Interviewer: The target is a glutaredoxin domain-containing protein from Dermanyssoidea, possibly just one domain of it.

Target sequence: MDKYLLSAAAVSVVSFYIAARFHKKNRVKMAARQVVNDLIAKNALVVFSKTTCPYCQMVYSILVSDIKAEARFVQLDKRKDGPLIQDVLQEMTGSRSVPKVFVRGSFIGTGDDTRALYENGKLVGILAKAGVKMAQESKL

Starting nanobody: QVQLQESGGGLVQPGGSLRLSCAASGTISSIKLMGWYRQAPGKERELVASINKGGNTYYAESVEGRFTISRDNVKNTLYLQMNSLKPEDTAMYYCRDFRRDSWGQGTQVTVSS

Predicted structure:
Amino acid sequence: MDKYLLSAAAVSVVSFYIAARFHKKNRVKMAARQVVNDLIAKNALVVFSKTTCPYCQMVYSILVSDIKAEARFVQLDKRKDGPLIQDVLQEMTGSRSVPKVFVRGSFIGTGDDTRALYENGKLVGILAKAGVKMAQESKL
Amino acid sequence: QVQLQESGGGLVQPGGSLRLSCAASGTISSIKLMGWYRQAPGKERELVASINKGGNTYYAESVEGRFTISRDNVKNTLYLQMNSLKPEDTAMYYCRDFRRDSWGQGTQVTVSS
Repeated sequence: MDKYLLSAAAVSVVSFYIAARFHKKNRVKMAARQVVNDLIAKNALVVFSKTTCPYCQMVYSILVSDIKAEARFVQLDKRKDGPLIQDVLQEMTGSRSVPKVFVRGSFIGTGDDTRALYENGKLVGILAKAGVKMAQESKL
Repeated sequence: QVQLQESGGGLVQPGGSLRLSCAASGTISSIKLMGWYRQAPGKERELVASINKGGNTYYAESVEGRFTISRDNVKNTLYLQMNSLKPEDTAMYYCRDFRRDSWGQGTQVTVSS
């Protein structure tokens, strides 16, 4: 008789624990989604990146070194919420891979996509139409 | 370091044509991206056209169909053929090597009746 009462109490405690963990997981994921949405809304050109990623260095070379585009690089390996941001990016783009390049909130591709767009001449046009600065305001 | 010198600007009537030249002091065949910018009085410098090493081009919407960018790797010269010129094309025009962030001194284009 008492073991059935204890068993029912144990099931109730486990059910509360599972529900509490589910709600916390949803709040944390929602916060990461807001971070991603804010980054892509505030910056005409955003790259989600890792400092140790060779493809991310290639995208940096194309966008910053070759084109002089004003780009926001978000280094996920330097952020505590980096893994959660990658989960959000997977939902948005279909993979966790970096780099992920966004122009005016739209996902335009990965490292290979960015290289292809650069080589075929489309990348400058995409950035220019989005209002990404590629000219310094300075004296010559 | 490559130095750039623009020429070919001038005064032209609406509907007229000009060809701008940008002579480079060195070899341009290895330059990945070059372009033409313009700056009208009181405005920011804007990208007009670009051409990559492979010959693929970009044009600003305001000039597409009227302007043609090209490069001559033998003469080490970048060109901008400007047709059907309008008063709003009036500006100082600059040649740029993007990666080196090298600019010419500019050539004035004035479209006025």

Designer: Every structure and outcome here is a model's prediction, and none is an experimental measurement.

Interviewer: Numbering sequentially along each chain, does predicted binding survive intact when the nanobody's asparagine 56 goes to leucine?

Designer: No, it weakens. Asn56, in CDR2, hydrogen-bonds to the backbone of the target's Glu119 and rests against Asn120. With leucine, the model finds no reliable binding arrangement. A branched, greasy side chain may fit poorly against this polar stretch of helix.

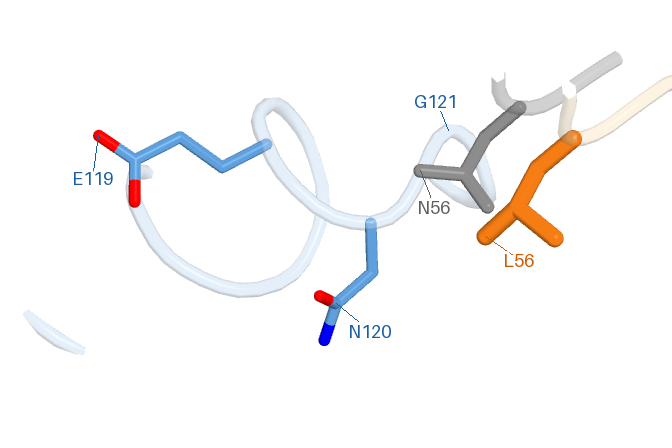
Asparagine 56 to leucine beside the target's Glu119, Asn120 and Gly121, with the old side chain in gray, the new one in orange and target residues in blue. Only one of the repeated predictions is pictured each time, with dashes for its possible hydrogen bonds; only those that persist from model to model count as bonds in the text.

Interviewer: Weaker or stronger: the binder with lysine 32 to phenylalanine?

Designer: Weaker, by prediction. Lys32, in CDR1, forms a salt bridge with the target's Asp66. An aromatic ring offers that carboxylate no countercharge, which may be why the candidate has no convincing placement on the target.

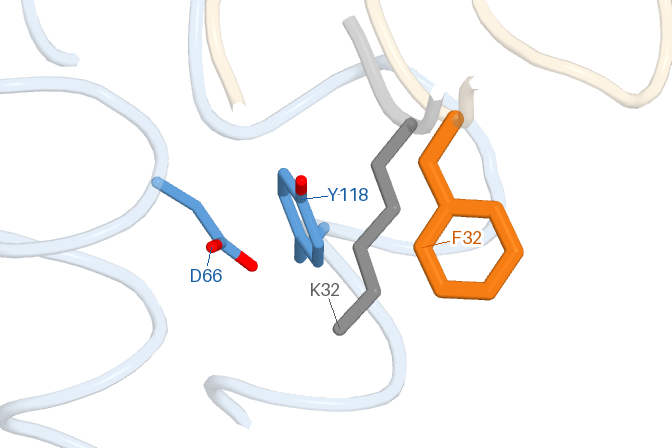
Lysine 32 to phenylalanine, with the target's Asp66 and Tyr118.

Interviewer: Any binding penalty from arginine 96 to phenylalanine?

Designer: Yes, a predicted penalty. Arg96, in CDR3, lies against the target's Lys68 and hydrogen-bonds to the backbone of Met134. The candidate's position is uncertain, but phenylalanine has no side-chain donor, so I suspect that bond is missed.

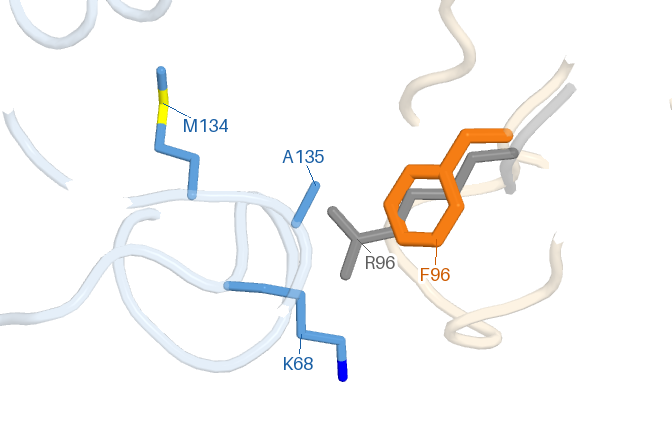
Arginine 96 to phenylalanine, with the target's Lys68, Met134 and Ala135.

Interviewer: True or false: tyrosine 58 to serine would cost the binder some of its binding.

Designer: True, binding is lost in the prediction. Tyr58, in CDR2, covers Val124, Gly125 and Ala128 on a target helix. Such small residues leave room for a broad ring to lie close. Serine is probably too short to cover them, and no dependable complex emerges.

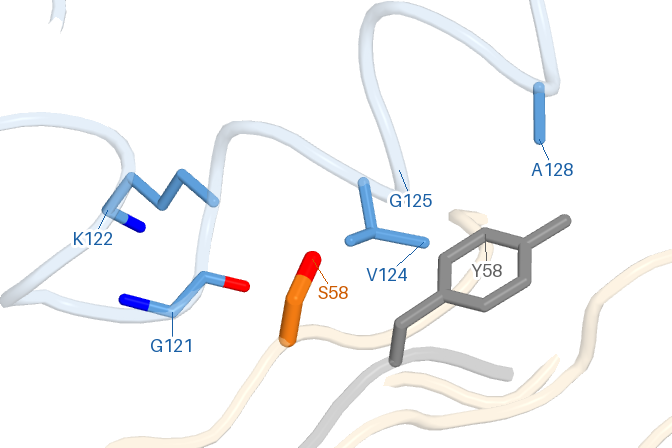
Tyrosine 58 to serine, with the target's Val124, Gly125 and Ala128.

Interviewer: Will the target be bound less tightly after leucine 33 to arginine?

Designer: Yes, less tightly, the model suggests. Leu33, in CDR1, makes a hydrophobic contact with the target's Val124. Arginine would bring a long, charged side chain to that nonpolar spot, a plausible reason why the candidate cannot be placed with confidence.

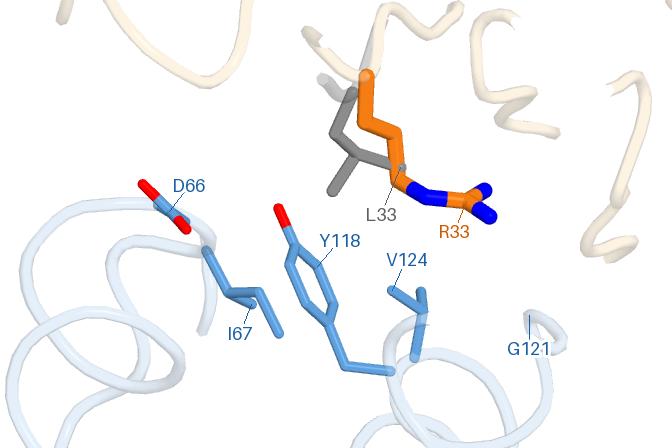
Leucine 33 to arginine, laid onto the parent's pose, with the target's Asp66, Ile67 and Val124.

Interviewer: Does binding hold up with asparagine 52 to serine?

Designer: No, it is predicted to weaken. Asn52, in CDR2, hydrogen-bonds to the target backbone at Tyr118 and Glu119. Serine can also donate a hydrogen bond, but it may be too small and mobile to hold this spot. How the candidate would sit remains unresolved.

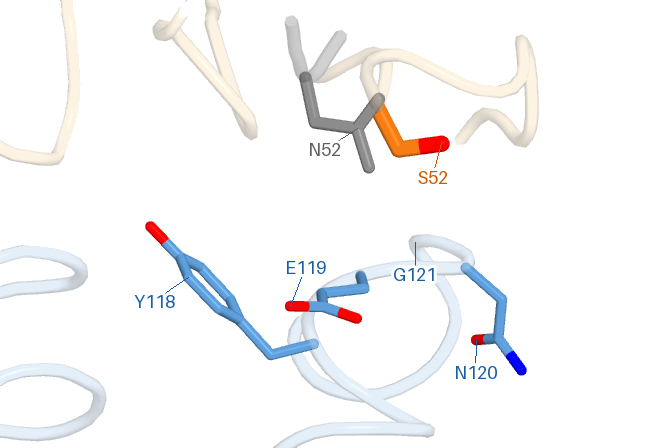
Asparagine 52 to serine, with the target's Tyr118, Glu119 and Asn120.

Interviewer: Weaker or stronger with asparagine 56 to serine and tyrosine 58 to phenylalanine together?

Designer: Weaker in the model, with no trustworthy pose. Serine shortens the side chain that reaches the target's Glu119 backbone. Phenylalanine keeps a ring for Val124, Gly125 and Ala128 but drops the hydroxyl. Both look conservative, and I can't tell which does the damage.

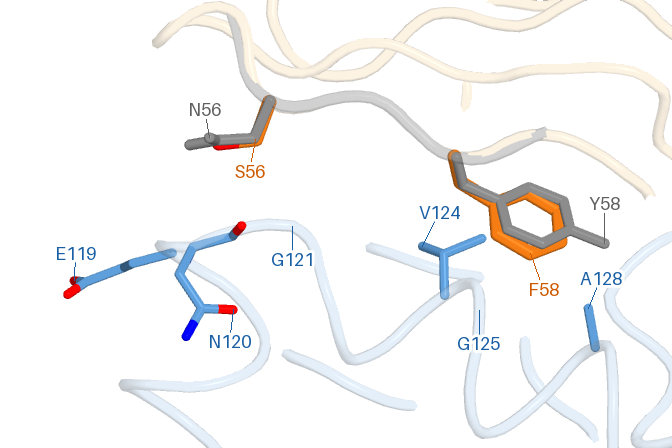
Asparagine 56 to serine and tyrosine 58 to phenylalanine, laid onto the parent's pose, with the target's Glu119, Asn120, Val124 and Ala128.

Interviewer: Is there a penalty for lysine 32 to asparagine plus tyrosine 58 to threonine?

Designer: Yes, a computed one. The pair removes both the charge facing the target's Asp66 and the ring covering the helix around Gly125. Either loss could explain why the model no longer settles on a complex.

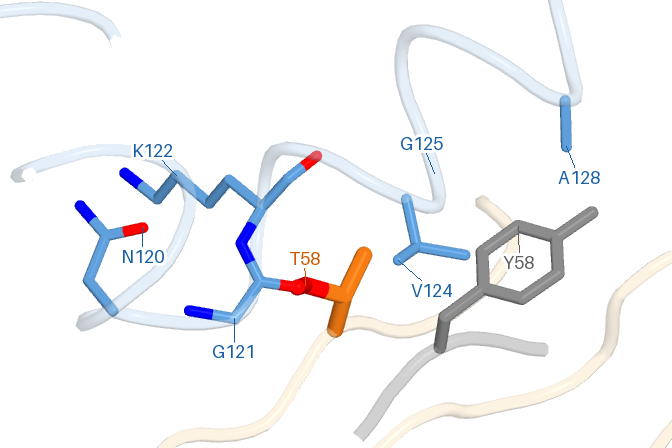
Tyrosine 58 to threonine, with the target's Val124, Gly125 and Ala128.

Interviewer: True or false: tyrosine 58 to asparagine with phenylalanine 98 to glutamine would cost some binding.

Designer: True, as predicted binding goes. Phe98, in CDR3, sits against the target's Ile67, while Tyr58 covers the patch around Val124. Polar amides presumably suit these nonpolar surfaces less well than rings do, though the pose is doubtful and the two effects can't be separated.

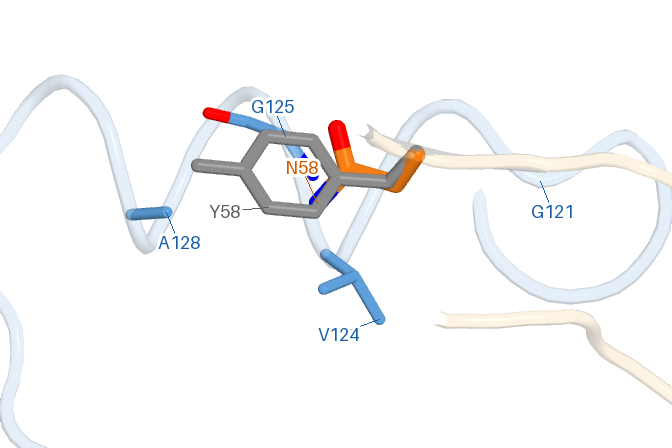
Tyrosine 58 to asparagine, laid onto the parent's pose, with the target's Val124, Gly125 and Ala128.

Interviewer: Will the target be held less tightly after aspartate 101 to asparagine?

Designer: No, more tightly, according to the prediction. Asp101, in CDR3, rests against the target's Lys68, whereas Asn101 only grazes Lys68 and Glu137. Those contacts hardly explain a gain, though shedding a negative charge near Glu137 might help. This candidate becomes the parent sequence.

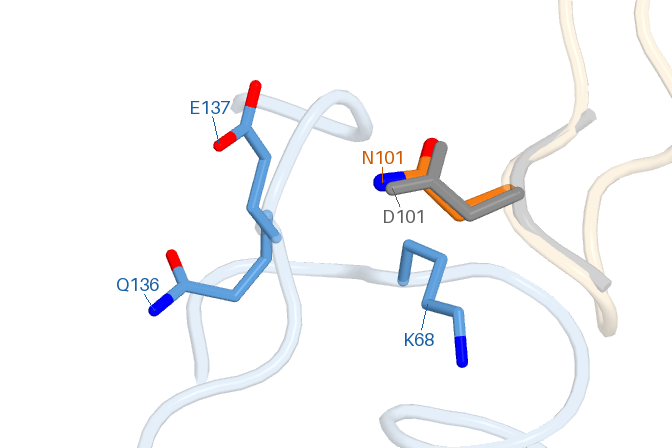
Aspartate 101 to asparagine, with the target's Lys68, Gln136 and Glu137.

Interviewer: Does the new parent's binding survive lysine 32 to glutamine and asparagine 56 to arginine?

Designer: No, it weakens sharply in the prediction, and no clear binding arrangement remains. Glutamine cannot form the salt bridge to the target's Asp66, and arginine puts a much larger side chain beside Glu119 and Asn120. Either or both could be responsible.

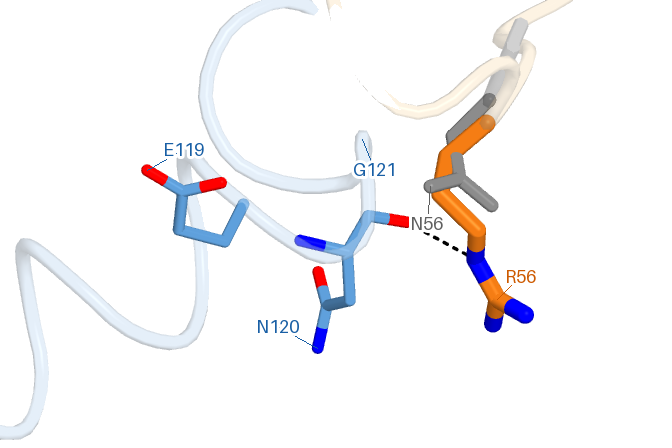
Asparagine 56 to arginine, with the target's Glu119, Asn120 and Gly121.

Interviewer: Weaker or stronger: asparagine 56 to leucine, now with Asn101 in place?

Designer: Much weaker than the parent sequence, by prediction. Asparagine's contacts with the target's Glu119 and Asn120 again give way to an uncertain pose. The change in CDR3 doesn't appear to make leucine any more welcome here.

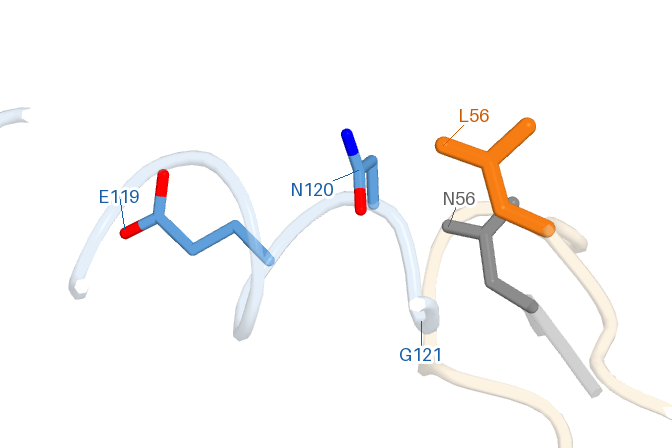
Asparagine 56 to leucine, with the target's Glu119, Asn120 and Gly121.

Interviewer: Any penalty from asparagine 56 to glycine together with arginine 99 to lysine?

Designer: None; it's a large predicted bonus. Gly56 gives up the hydrogen bond to the target's Glu119 and just brushes Glu119, Asn120 and Gly121. In CDR3, Lys99 keeps arginine's packing and salt bridge with the target's Asp66, and its own backbone still hydrogen-bonds to Lys68. It loses the contact with Ser65 but adds a backbone-to-backbone hydrogen bond with Asp66.

Glycine may let CDR2 sit more comfortably, or lysine may seat CDR3 better, but neither can take the credit alone. Both mutations enter the parent sequence.

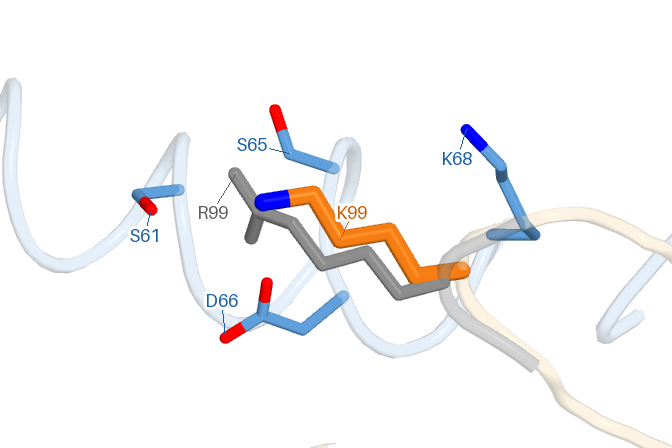
Arginine 99 to lysine, with the target's Ser65, Asp66 and Lys68.

Interviewer: True or false: glycine 56 to tyrosine with threonine 57 to alanine would cost some binding.

Designer: True, a great deal is lost in the model. Tyr56 presses against the target's Asn120, where glycine makes only light contact. Ala57, also in CDR2, loses threonine's faint touch on Asn120 and Gly121 and has no consistent partner. Bulk at 56 may displace the loop, though the loss of threonine could matter too.

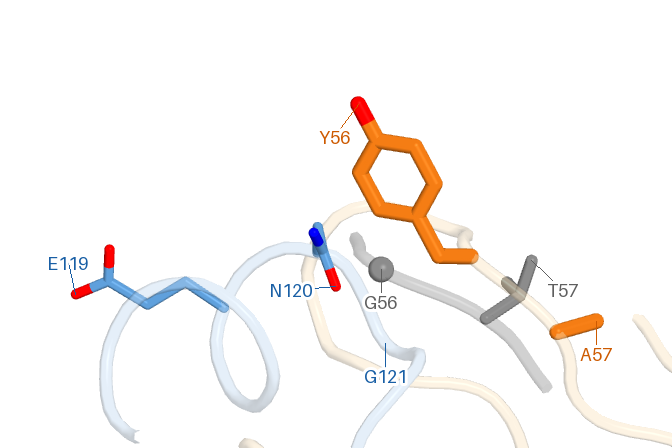
Glycine 56 to tyrosine and threonine 57 to alanine, with the target's Glu119, Asn120 and Gly121.

Interviewer: Will the target be bound less tightly after phenylalanine 98 to methionine and lysine 99 to arginine?

Designer: Yes, far less tightly, the model says, and it cannot place the candidate reliably. Methionine replaces the rigid ring against the target's Ile67 with a flexible chain. Arginine keeps the charge for Asp66, but the earlier designs that carry it lack lysine's backbone bond to that residue. Both mutations may contribute.

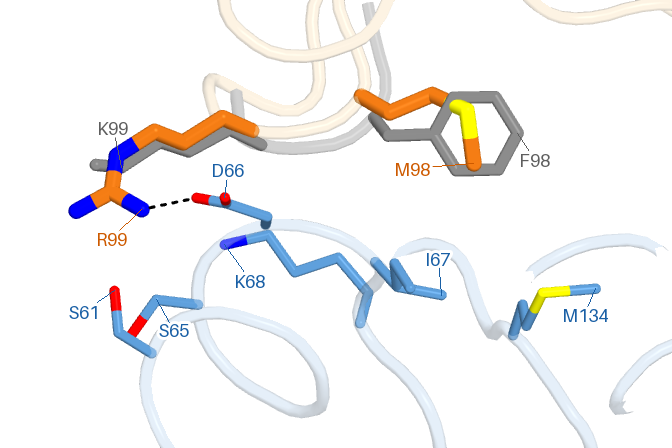
Phenylalanine 98 to methionine and lysine 99 to arginine, with the target's Asp66, Ile67 and Lys68.

Interviewer: Does binding come through glycine 56 to asparagine and lysine 99 to serine intact?

Designer: No, predicted binding weakens. Asn56 regains its hydrogen bond to the target's Glu119 and its contact with Asn120. Ser99 keeps the backbone bond to Lys68 but loses every interaction with Asp66. My reading is that the restored CDR2 contacts don't make up for that loss, although the mutations aren't separated here.

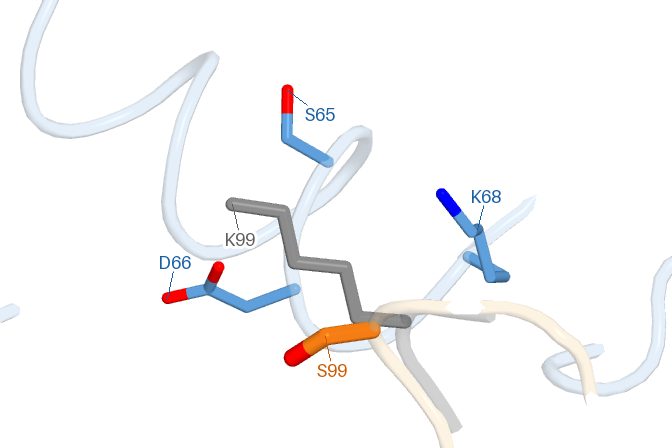
Lysine 99 to serine, with the target's Ser65, Asp66 and Lys68.

Interviewer: Weaker or stronger: the binder with asparagine 101 to alanine?

Designer: Far weaker, by prediction. In this parent, Asn101 only skims the target's Gln136 and Glu137, and alanine still skims Gln136. The larger changes are elsewhere. The binder's Lys32 gains packing against Asp66 and its Arg96 against Ala135, but Lys99 loses its salt bridge to Asp66. Asparagine may help hold CDR3 in shape, which would give it an importance its own contacts don't show.

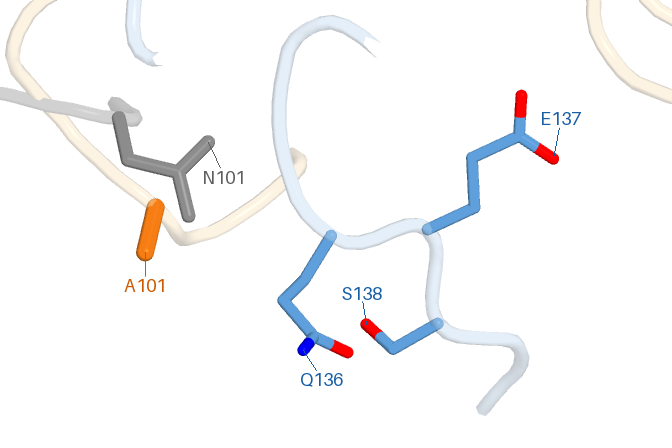
Asparagine 101 to alanine, with the target's Gln136, Glu137 and Ser138.

Interviewer: Any binding penalty from asparagine 52 to threonine?

Designer: None; the model gives it a bonus. Thr52 keeps the hydrogen bond to the target's Glu119 backbone and drops the one to Tyr118, so the contacts alone don't account for the gain. Threonine's extra methyl may steady its hydroxyl in a way serine cannot, though serine was tried in a different parent. The mutation is carried forward.

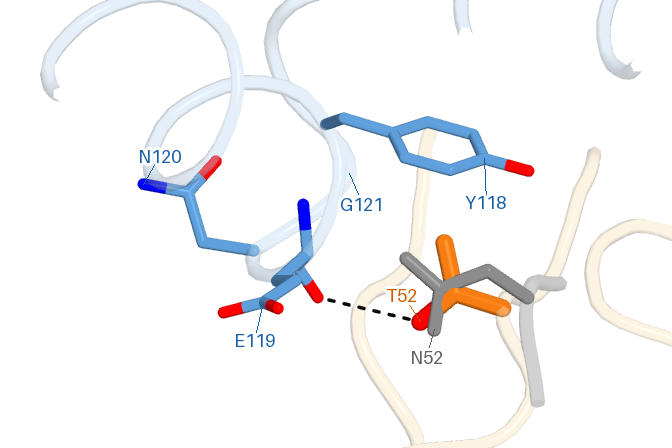
Asparagine 52 to threonine, with the target's Tyr118, Glu119 and Asn120.

Interviewer: Which design comes out best overall?

Designer: That last candidate, which differs from the start by Thr52, Gly56, Lys99 and Asn101. Its predicted binding is far better than the starting nanobody's, and its interface is modelled with confidence.

Final sequence: QVQLQESGGGLVQPGGSLRLSCAASGTISSIKLMGWYRQAPGKERELVASITKGGGTYYAESVEGRFTISRDNVKNTLYLQMNSLKPEDTAMYYCRDFKRNSWGQGTQVTVSS

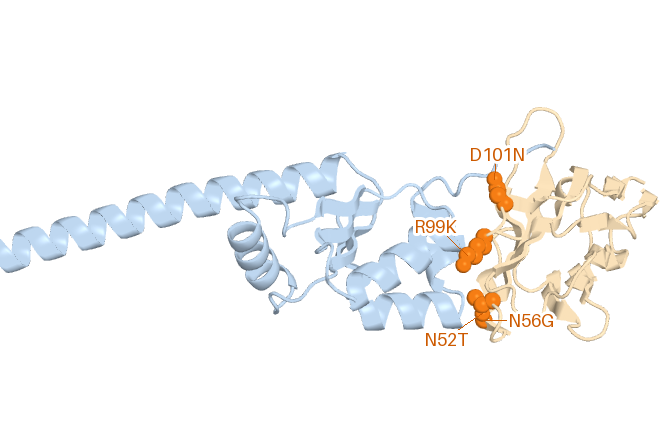
The whole final complex, with the target in pale blue, the binder in pale orange and the side chains that differ from the start as orange spheres.

Interviewer: So what does this target want from a binder?

Designer: The predictions favor positive charge around the target's Asp66, supplied by the binder's Lys32 and Lys99, with the backbone of 99 also bonding to Asp66 and Lys68. They favor nonpolar cover beside it: Phe98 against Ile67, Leu33 against Ile67 and Val124, and Tyr58 over Val124, Gly125 and Ala128.

Exposed target backbone calls for hydrogen-bond donors, with Thr52 reaching Glu119 and Arg96 reaching Met134 and Ala135. The framework's Tyr37 and Trp103 rest against the target's Gln136, though neither is varied here. At the edges, the predictions favor a neutral amide at 101 over aspartate or alanine, and glycine at 56 when paired with Lys99.

They argue against bulk at 56, serine at 52, a charge at 33, and giving up the positive side chains at 32, 96 or 99 or the rings at 58 and 98. The evidence for 98 and 99 comes only from paired mutations, so it is less certain. Extra contacts are no guarantee either, since Thr52 improves predicted binding while giving up a hydrogen bond.